# Reading a minibinder interface on a histidine kinase

The surface this binder covers is a patch of a histidine kinase where several strands, their loops and the start of a helix meet. It offers leucines and a tyrosine to pack against, mixed with polar and positively charged side chains.

The target sequence, which may be a single domain of the kinase: MKIKIKTVSHEVEESADLYIHEKDEAVDRLVEYLEQDLFRTVTLLCQREEKICRVPSPEIYLIETVNEKQVVHTKEETYETNRRLYELERLLPSNFIRISKSVIMNIDKVRTYTPMLNGLMKVSMINSQVTYISRKYLKEVKDRILEVRHYE

The starting design, a helical minibinder of 90 residues: MSKKKLGQAVVKMFVEGLSVEEAAEEVGLSESQVKTAEEVFLENTEQVARVEGMSYEEAYEEMKRAAKELGPAEAGRLFYKAYVDFLARQ

Folding the sequences together gives this model.
């Protein structure tokens, strides 16, 4: 299959046109894969109570280091991983950004950003979890947020 | 509650060194309101220390410096959300 790639602004919805000889089960799986954005999904192998769990990146809100372990927060559950934050930064999709020495955040799960008295940024997630952007990381996070709206 | 009075209480306690009782009297807030402001300030200091990876003492000095540099009006505006959120958790 020949593939052509063109980038569009973030304000334009991404799309694909498929030209196929016939529609079969393999094509149907490809269409589902594209419609659900699965090609942008990374699945982490995590642990919970000594069980190996598969955690898809769209379910992840925050990853934080607690007592030298990496805790993966989803909407209602937590998991652990042995991967370090710097490894997770490289593995996870671009909507995950490091916001402090101890936290990686999924920007797609943020409800609000609130400046604090001393220049920290409080982040409220859509499930009401709270985290904070370190001053060292604030410029990079603001640039990433503004890049999403650069079409203006 | 006046955001400016809240900021005045924070500055009086943490920059000028007044007690909760003294700050409350000077600002015209209840001692309960000023005590809550004290608790919020200290809680936020602990969060700054953790997030930035600095000692509590370093974070405390930075919090005091920020309040001093901003003055009561701006300190109060930035602090008000934290104060209201703290009350909602009580």
């Amino acid at each position: 299959m020949k593939i052509k790639i063109k980038t569009v602004s973030h304000e334009v919805e991404e799309s694909a046109d498929l030209y196929i000889h016939e529609k079969d089960e393999a094509v149907d799986r490809l269409v589902e894969y594209l419609e659900q954005d699965l090609f942008r999904t990374v699945t982490l192998l995590c642990q919970r109570e000594e069980k190996i769990c598969r955690v898809p990146s769209p379910e992840i809100y925050l990853i934080e280091t607690v007592n030298e372990k990496q805790v993966v927060h989803t909407k209602e559950e937590t998991y652990e991983t042995n991967r370090r934050l710097y490894e997770l930064e490289r593995l996870l999709p671009s909507n995950f950004i490091r916001i402090s020495k101890s936290v990686i955040m999924n920007i797609d799960k943020v409800r609000t950003y609130t400046p604090m008295l001393n220049g920290l940024m409080k982040v409220s997630m859509i499930n009401s979890q709270v985290t904070y952007i370190s001053r060292k990381y604030l410029k990079e996070v603001k640039d990433r947020i503004l890049e999403v709206r650069h079409y203006e | 509650m006046s955001k400016k009075k809240l900021g005045q209480a924070v500055v009086k306690m943490f920059v000028e060194g007044l007690s909760v009782e003294e700050a409350a009297e000077e600002v015209g807030l209840s001692e309960s309101q000023v005590k809550t402001a004290e608790e919020v300030f200290l809680e936020n200091t602990e969060q700054v220390a953790r997030v930035e990876g600095m000692s509590y003492e370093e974070a405390y000095e930075e919090m005091k410096r920020a309040a001093k540099e901003l003055g009561p009006a701006e300190a109060g505006r930035l602090f008000y959300k934290a104060y209201v959120d703290f009350l909602a958790r009580q």

On the target, Leu117, Asn118 and Ser134 lie in loops, Leu120 and Tyr132 in strands, and Arg135 in a helix. All structures here are computed, and each change in binding is a model's judgment of the interface, with nothing measured. Each step makes one mutation in the current lead, the best design so far.

## E52I

Is the E52I variant a tighter or a looser binder than the starting design? Far looser, by prediction. Glu52, on binder helix 3, rests against the target's Leu120 and Ser134, hydrogen bonds to Ser134 and the Arg135 backbone, and forms a salt bridge with Arg135. Isoleucine's side chain can make none of those polar links, which probably explains the loss, though the variant cannot be placed reliably on the target. Glu52 stays.

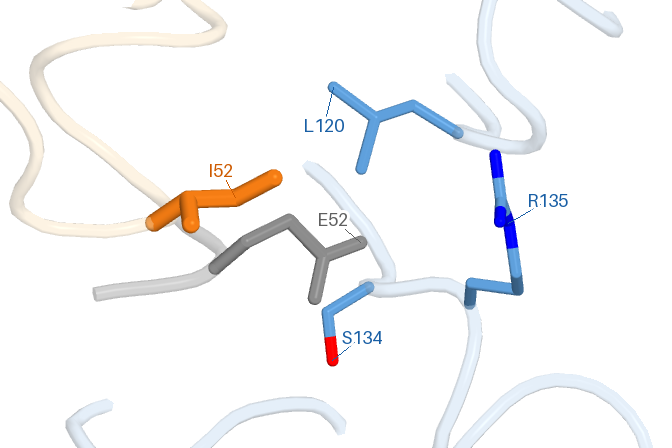
E52I is shown with the old side chain in gray, the new one in orange, and the target's Leu120, Ser134 and Arg135 in blue. The close-ups each come from a single predicted structure, whose polar contacts are dashed; the text follows the consensus of the predictions, so the two can differ.

## E62D

Is it true that E62D would impair recognition of the target? No, predicted recognition holds steady. On binder helix 4, glutamate and the shorter aspartate both form a salt bridge with the target's Arg135, so the charge pairing survives. With no clear gain, the starting design remains the current lead.

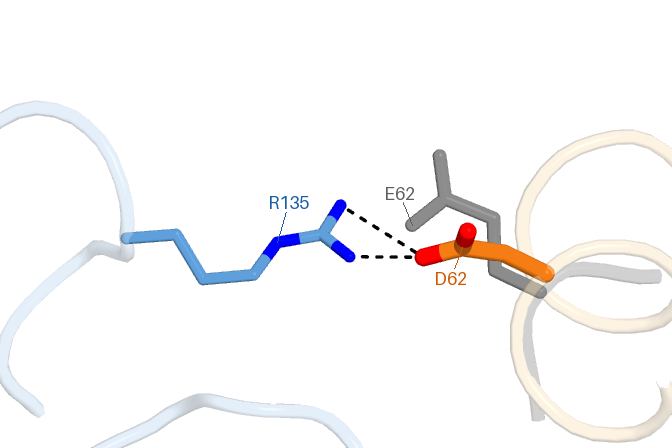
E62D is shown beside the target's Arg135.

## M63N

Is binding lower or higher after M63N? Lower, in the model. Met63 on binder helix 4 lies against the target's Asn118, and asparagine keeps that contact while adding a hydrogen bond. The bond may not repay the cost of taking a polar group out of water and giving up methionine's nonpolar bulk. Met63 is kept.

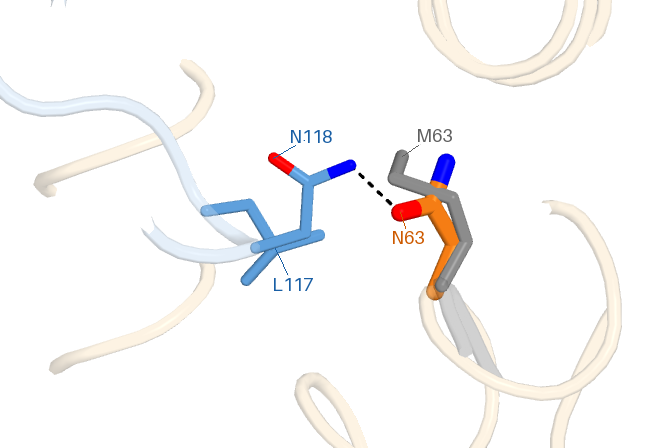
M63N is shown with the target's Leu117 and Asn118.

## A66Y

If we are thinking of ordering A66Y, should we expect better or worse binding than from the current lead? The prediction is worse. Ala66 on binder helix 4 only grazes the target's Leu117, whereas tyrosine leans on Asn118 and hydrogen bonds to Arg135. These added contacts do not explain the drop, although the ring may be awkward to accommodate. Alanine stays.

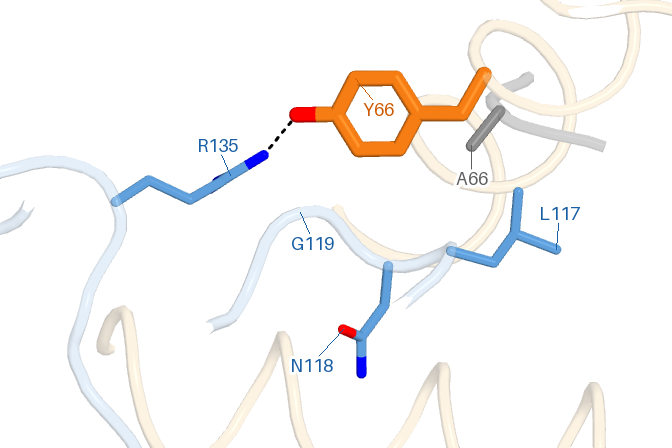
A66Y is shown among the target's Leu117, Asn118, Gly119 and Arg135.

## L70M

Does L70M make a tighter or a looser binder than the current lead? A looser one, as modelled. Leu70 on binder helix 4 just brushes the target's Leu117, and methionine makes fuller contact with it. The contacts leave the loss unexplained; one possibility is the cost of ordering a more flexible side chain. Leu70 remains.

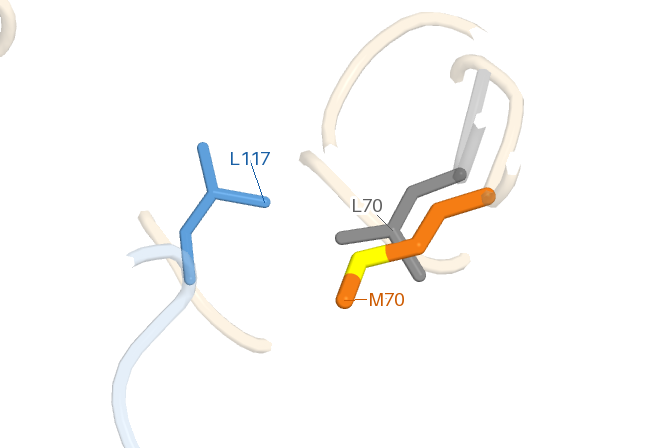
L70M is shown next to the target's Leu117.

## E52W

Suppose someone claims that E52W would impair recognition. Is that so? Yes, predicted recognition suffers severely. The binder gives up Glu52's bonds to the target's Ser134 and Arg135, and no trustworthy bound arrangement emerges. A large aromatic ring appears no better than isoleucine at replacing a carboxylate, and the mutation is dropped.

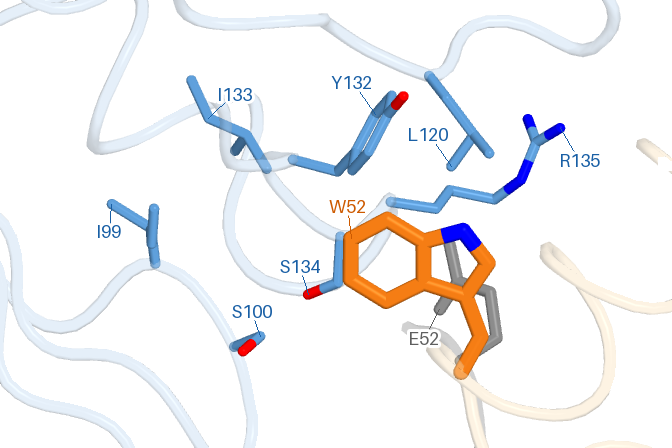
E52W is shown with nearby target residues, including Leu120, Tyr132, Ser134 and Arg135.

## Q47I

After Q47I, is binding lower or higher? It is predicted to be higher. Gln47 on binder helix 3 both touches the target's Tyr132 and hydrogen bonds to it, while isoleucine keeps only the packing. This suggests that a nonpolar surface against the tyrosine is worth more here than the hydrogen bond. Q47I is carried forward as the current lead.

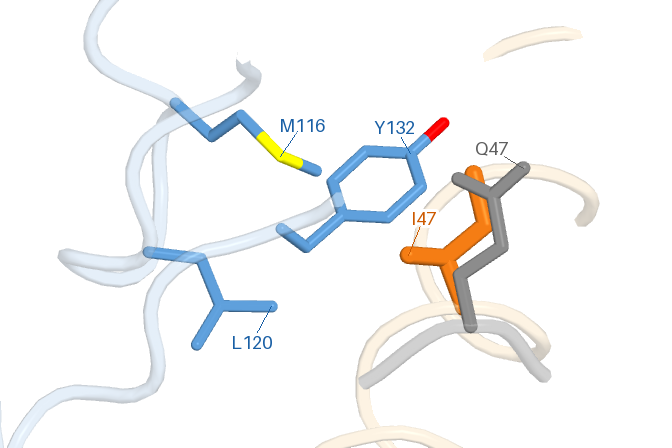
Q47I is shown with the target's Met116, Leu120 and Tyr132.

## A75F

Would ordering A75F get us a better or a worse binder than the current lead? A much worse one, by prediction. Ala75 on binder helix 5 hardly reaches the target's Leu117. Phenylalanine presses against it, but the binder's Phe41, Asn44 and Val48 lose their packing against the target's Leu117, Met116 and Asn118, respectively. The ring seems to act as a wedge, easing helix 3 away from the target. Ala75 stays.

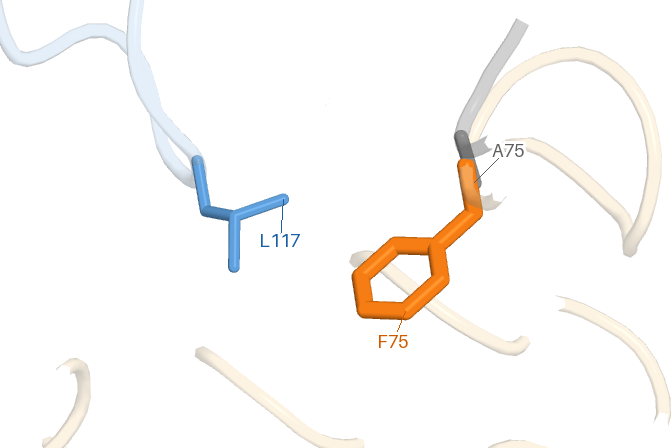
A75F is shown beside the target's Leu117.

## E52Y

Relative to the current lead, does E52Y bind more tightly or more loosely? Far more loosely, in the model. Tyrosine preserves Glu52's contacts with the target's Leu120, Ser134 and Arg135 backbone, and it also packs against Arg135. However, the salt bridge disappears, as does the packing of the binder's Ala66 on the target's Leu117. The missing charge is the likeliest cause, and glutamate is retained.

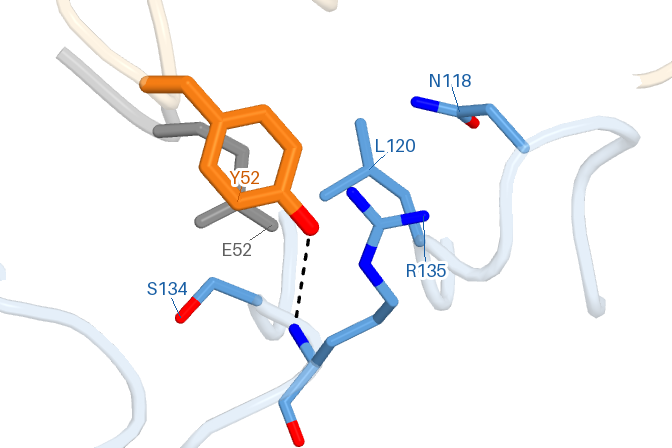
E52Y is shown with the target's Asn118, Leu120, Ser134 and Arg135.

## L78M

L78M would impair recognition: true or false? False, since computed recognition is about the same. On binder helix 5, leucine and methionine each sit against the target's Pro115 and Leu117, so either seems to fit. The neighboring Phe79 gains contact with the target's Leu117 to no evident benefit, and the current lead is unchanged.

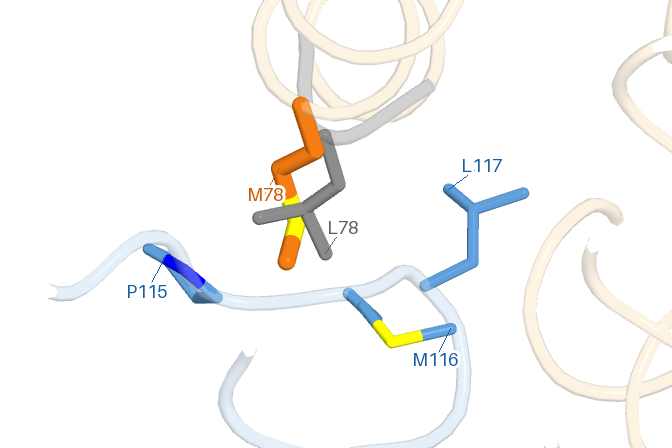
L78M is shown with the target's Pro115, Met116 and Leu117.

## E62D on the Q47I background

With Ile47 in place, is binding lower or higher after E62D? Higher, according to the prediction. Both acids again form the salt bridge to the target's Arg135, so the contacts do not account for the gain. The same mutation is neutral in the starting design, which suggests that its value depends on the background. The current lead becomes Q47I/E62D.

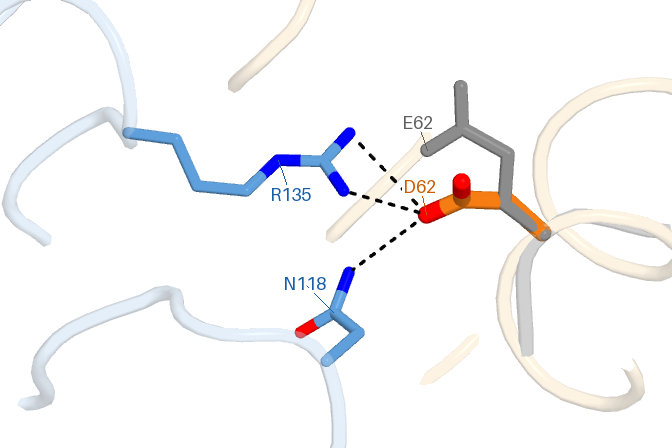
E62D is shown with the target's Asn118 and Arg135.

## E52Y on the Q47I/E62D background

If we order E52Y in this background, will it bind better or worse than the current lead? Predicted binding is far worse. Tyrosine still meets the target's Leu120 and Ser134 and bonds to the Arg135 backbone, but it lacks glutamate's salt bridge and Ser134 hydrogen bond. The binder's Val48 also loses the target's Leu120, and Val51 loses Ser134. Asp62 apparently cannot cover for the missing acid, so Glu52 stays.

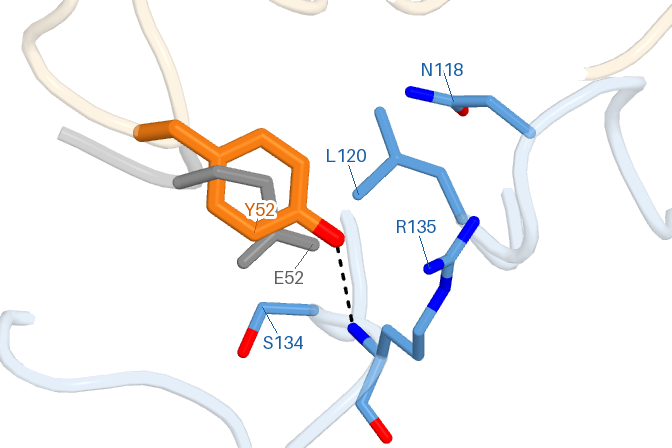
E52Y is shown near the target's Asn118, Leu120, Ser134 and Arg135.

## L42Y

Is the L42Y variant tighter or looser than the current lead? Neither, as its predicted affinity is about equal. Position 42 is on binder helix 3, but neither side chain makes lasting contact with the target, which may be why the swap is tolerated. The binder's Glu52 picks up packing against the target's Arg135 without a clear payoff, and the mutation is not kept.

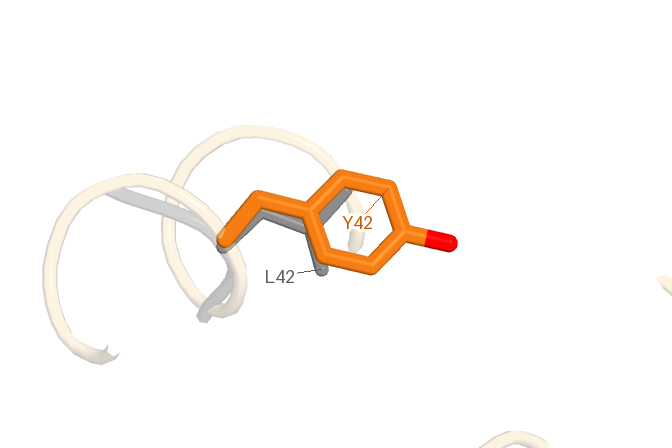
L42Y is shown with no target residue near enough to draw.

## F41E

Is it fair to say that F41E would impair recognition? Yes, and the modelled loss is large. Phe41 on binder helix 3 lays its ring against the target's Leu117, which glutamate scarcely contacts. Losing that hydrophobic cover and putting a charge near a leucine probably both hurt. Phe41 remains.

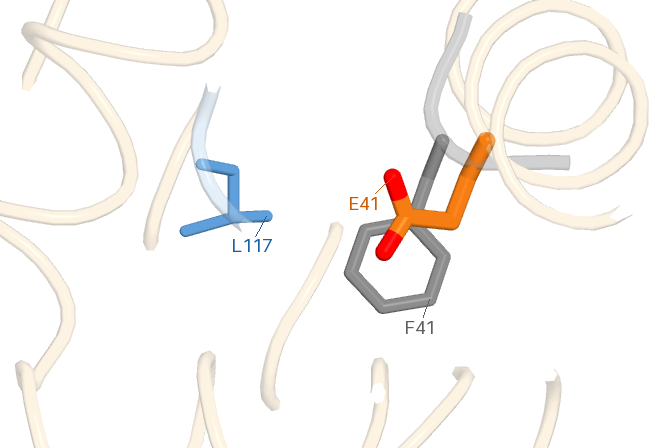
F41E is shown next to the target's Leu117.

## F79M

Does binding go down or up after F79M? Neither; it is predicted to be essentially the same. Phe79 on binder helix 5 only skims the target's Leu117, while methionine settles against it. The closer contact may simply offset the loss of the ring. The current lead keeps phenylalanine.

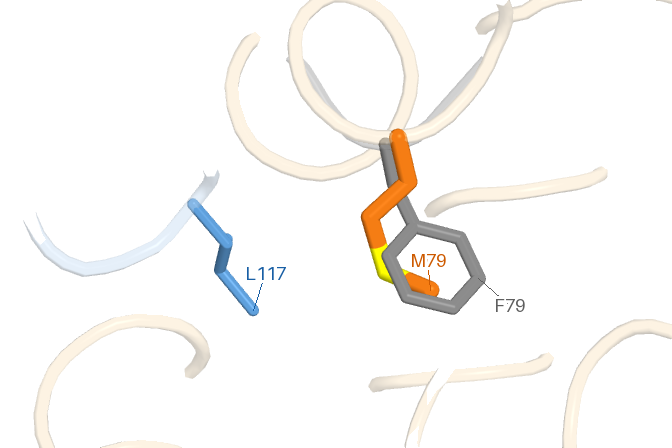
F79M is shown beside the target's Leu117.

## V48T

We are weighing an order for V48T: does it bind better or worse than the current lead? Better, by prediction. Val48 on binder helix 3 packs against the target's Asn118 and Leu120, and threonine trades that packing for a hydrogen bond to Asn118. Threonine has nearly valine's shape, so it plausibly delivers a hydroxyl to the amide with little disturbance. V48T joins the current lead.

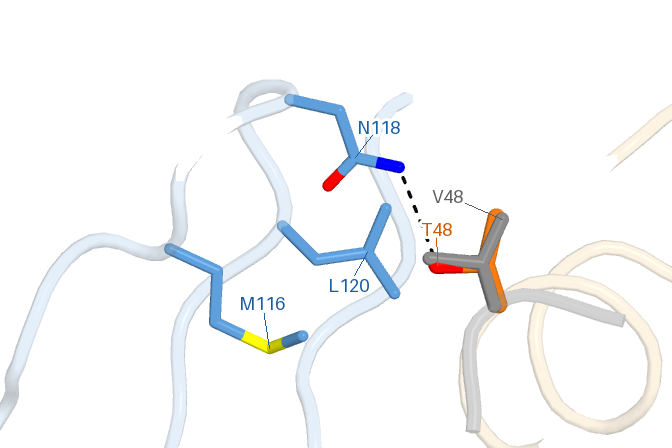
V48T is shown with the target's Met116, Asn118 and Leu120.

## Q47I/V48T/E62D

The best design of the series is Q47I/V48T/E62D. It is predicted to bind far better than the start, and its interface is modelled with confidence.

Its sequence: MSKKKLGQAVVKMFVEGLSVEEAAEEVGLSESQVKTAEEVFLENTEITARVEGMSYEEAYEDMKRAAKELGPAEAGRLFYKAYVDFLARQ

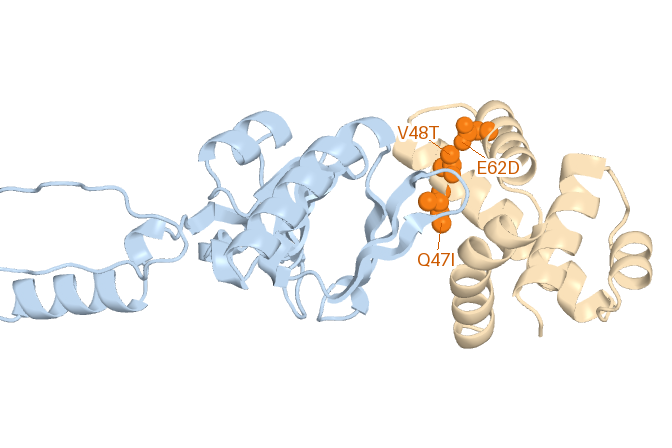
The whole complex is shown with the target in pale blue, the binder in pale orange, and the Q47I/V48T/E62D side chains as orange spheres.

What, then, does this target want from a binder? The predictions strongly favor glutamate at binder position 52, facing the target's Ser134 and Arg135, and disfavor isoleucine, tryptophan and tyrosine there. A second acid at 62 also pairs with Arg135, with aspartate preferred once Ile47 is present. They favor isoleucine at 47 against the target's Tyr132. Beside the target's Asn118, they prefer a small polar threonine at 48 but a nonpolar methionine at 63, so a hydrogen bond's worth depends on where it comes from.

Around the target's Leu117, the predictions favor a hydrophobic lining of the binder's Phe41, Leu70, and leucine or methionine at 78, with small alanines at 66 and 75. The binder's Asn44, Val51, Lys81 and Asp85 also contact the target, the last through a salt bridge to Lys122, though no step tests them. What the predictions most advise against is removing the charge at 52, putting an acid at 41, or placing a large ring at 75 or, less severely, at 66.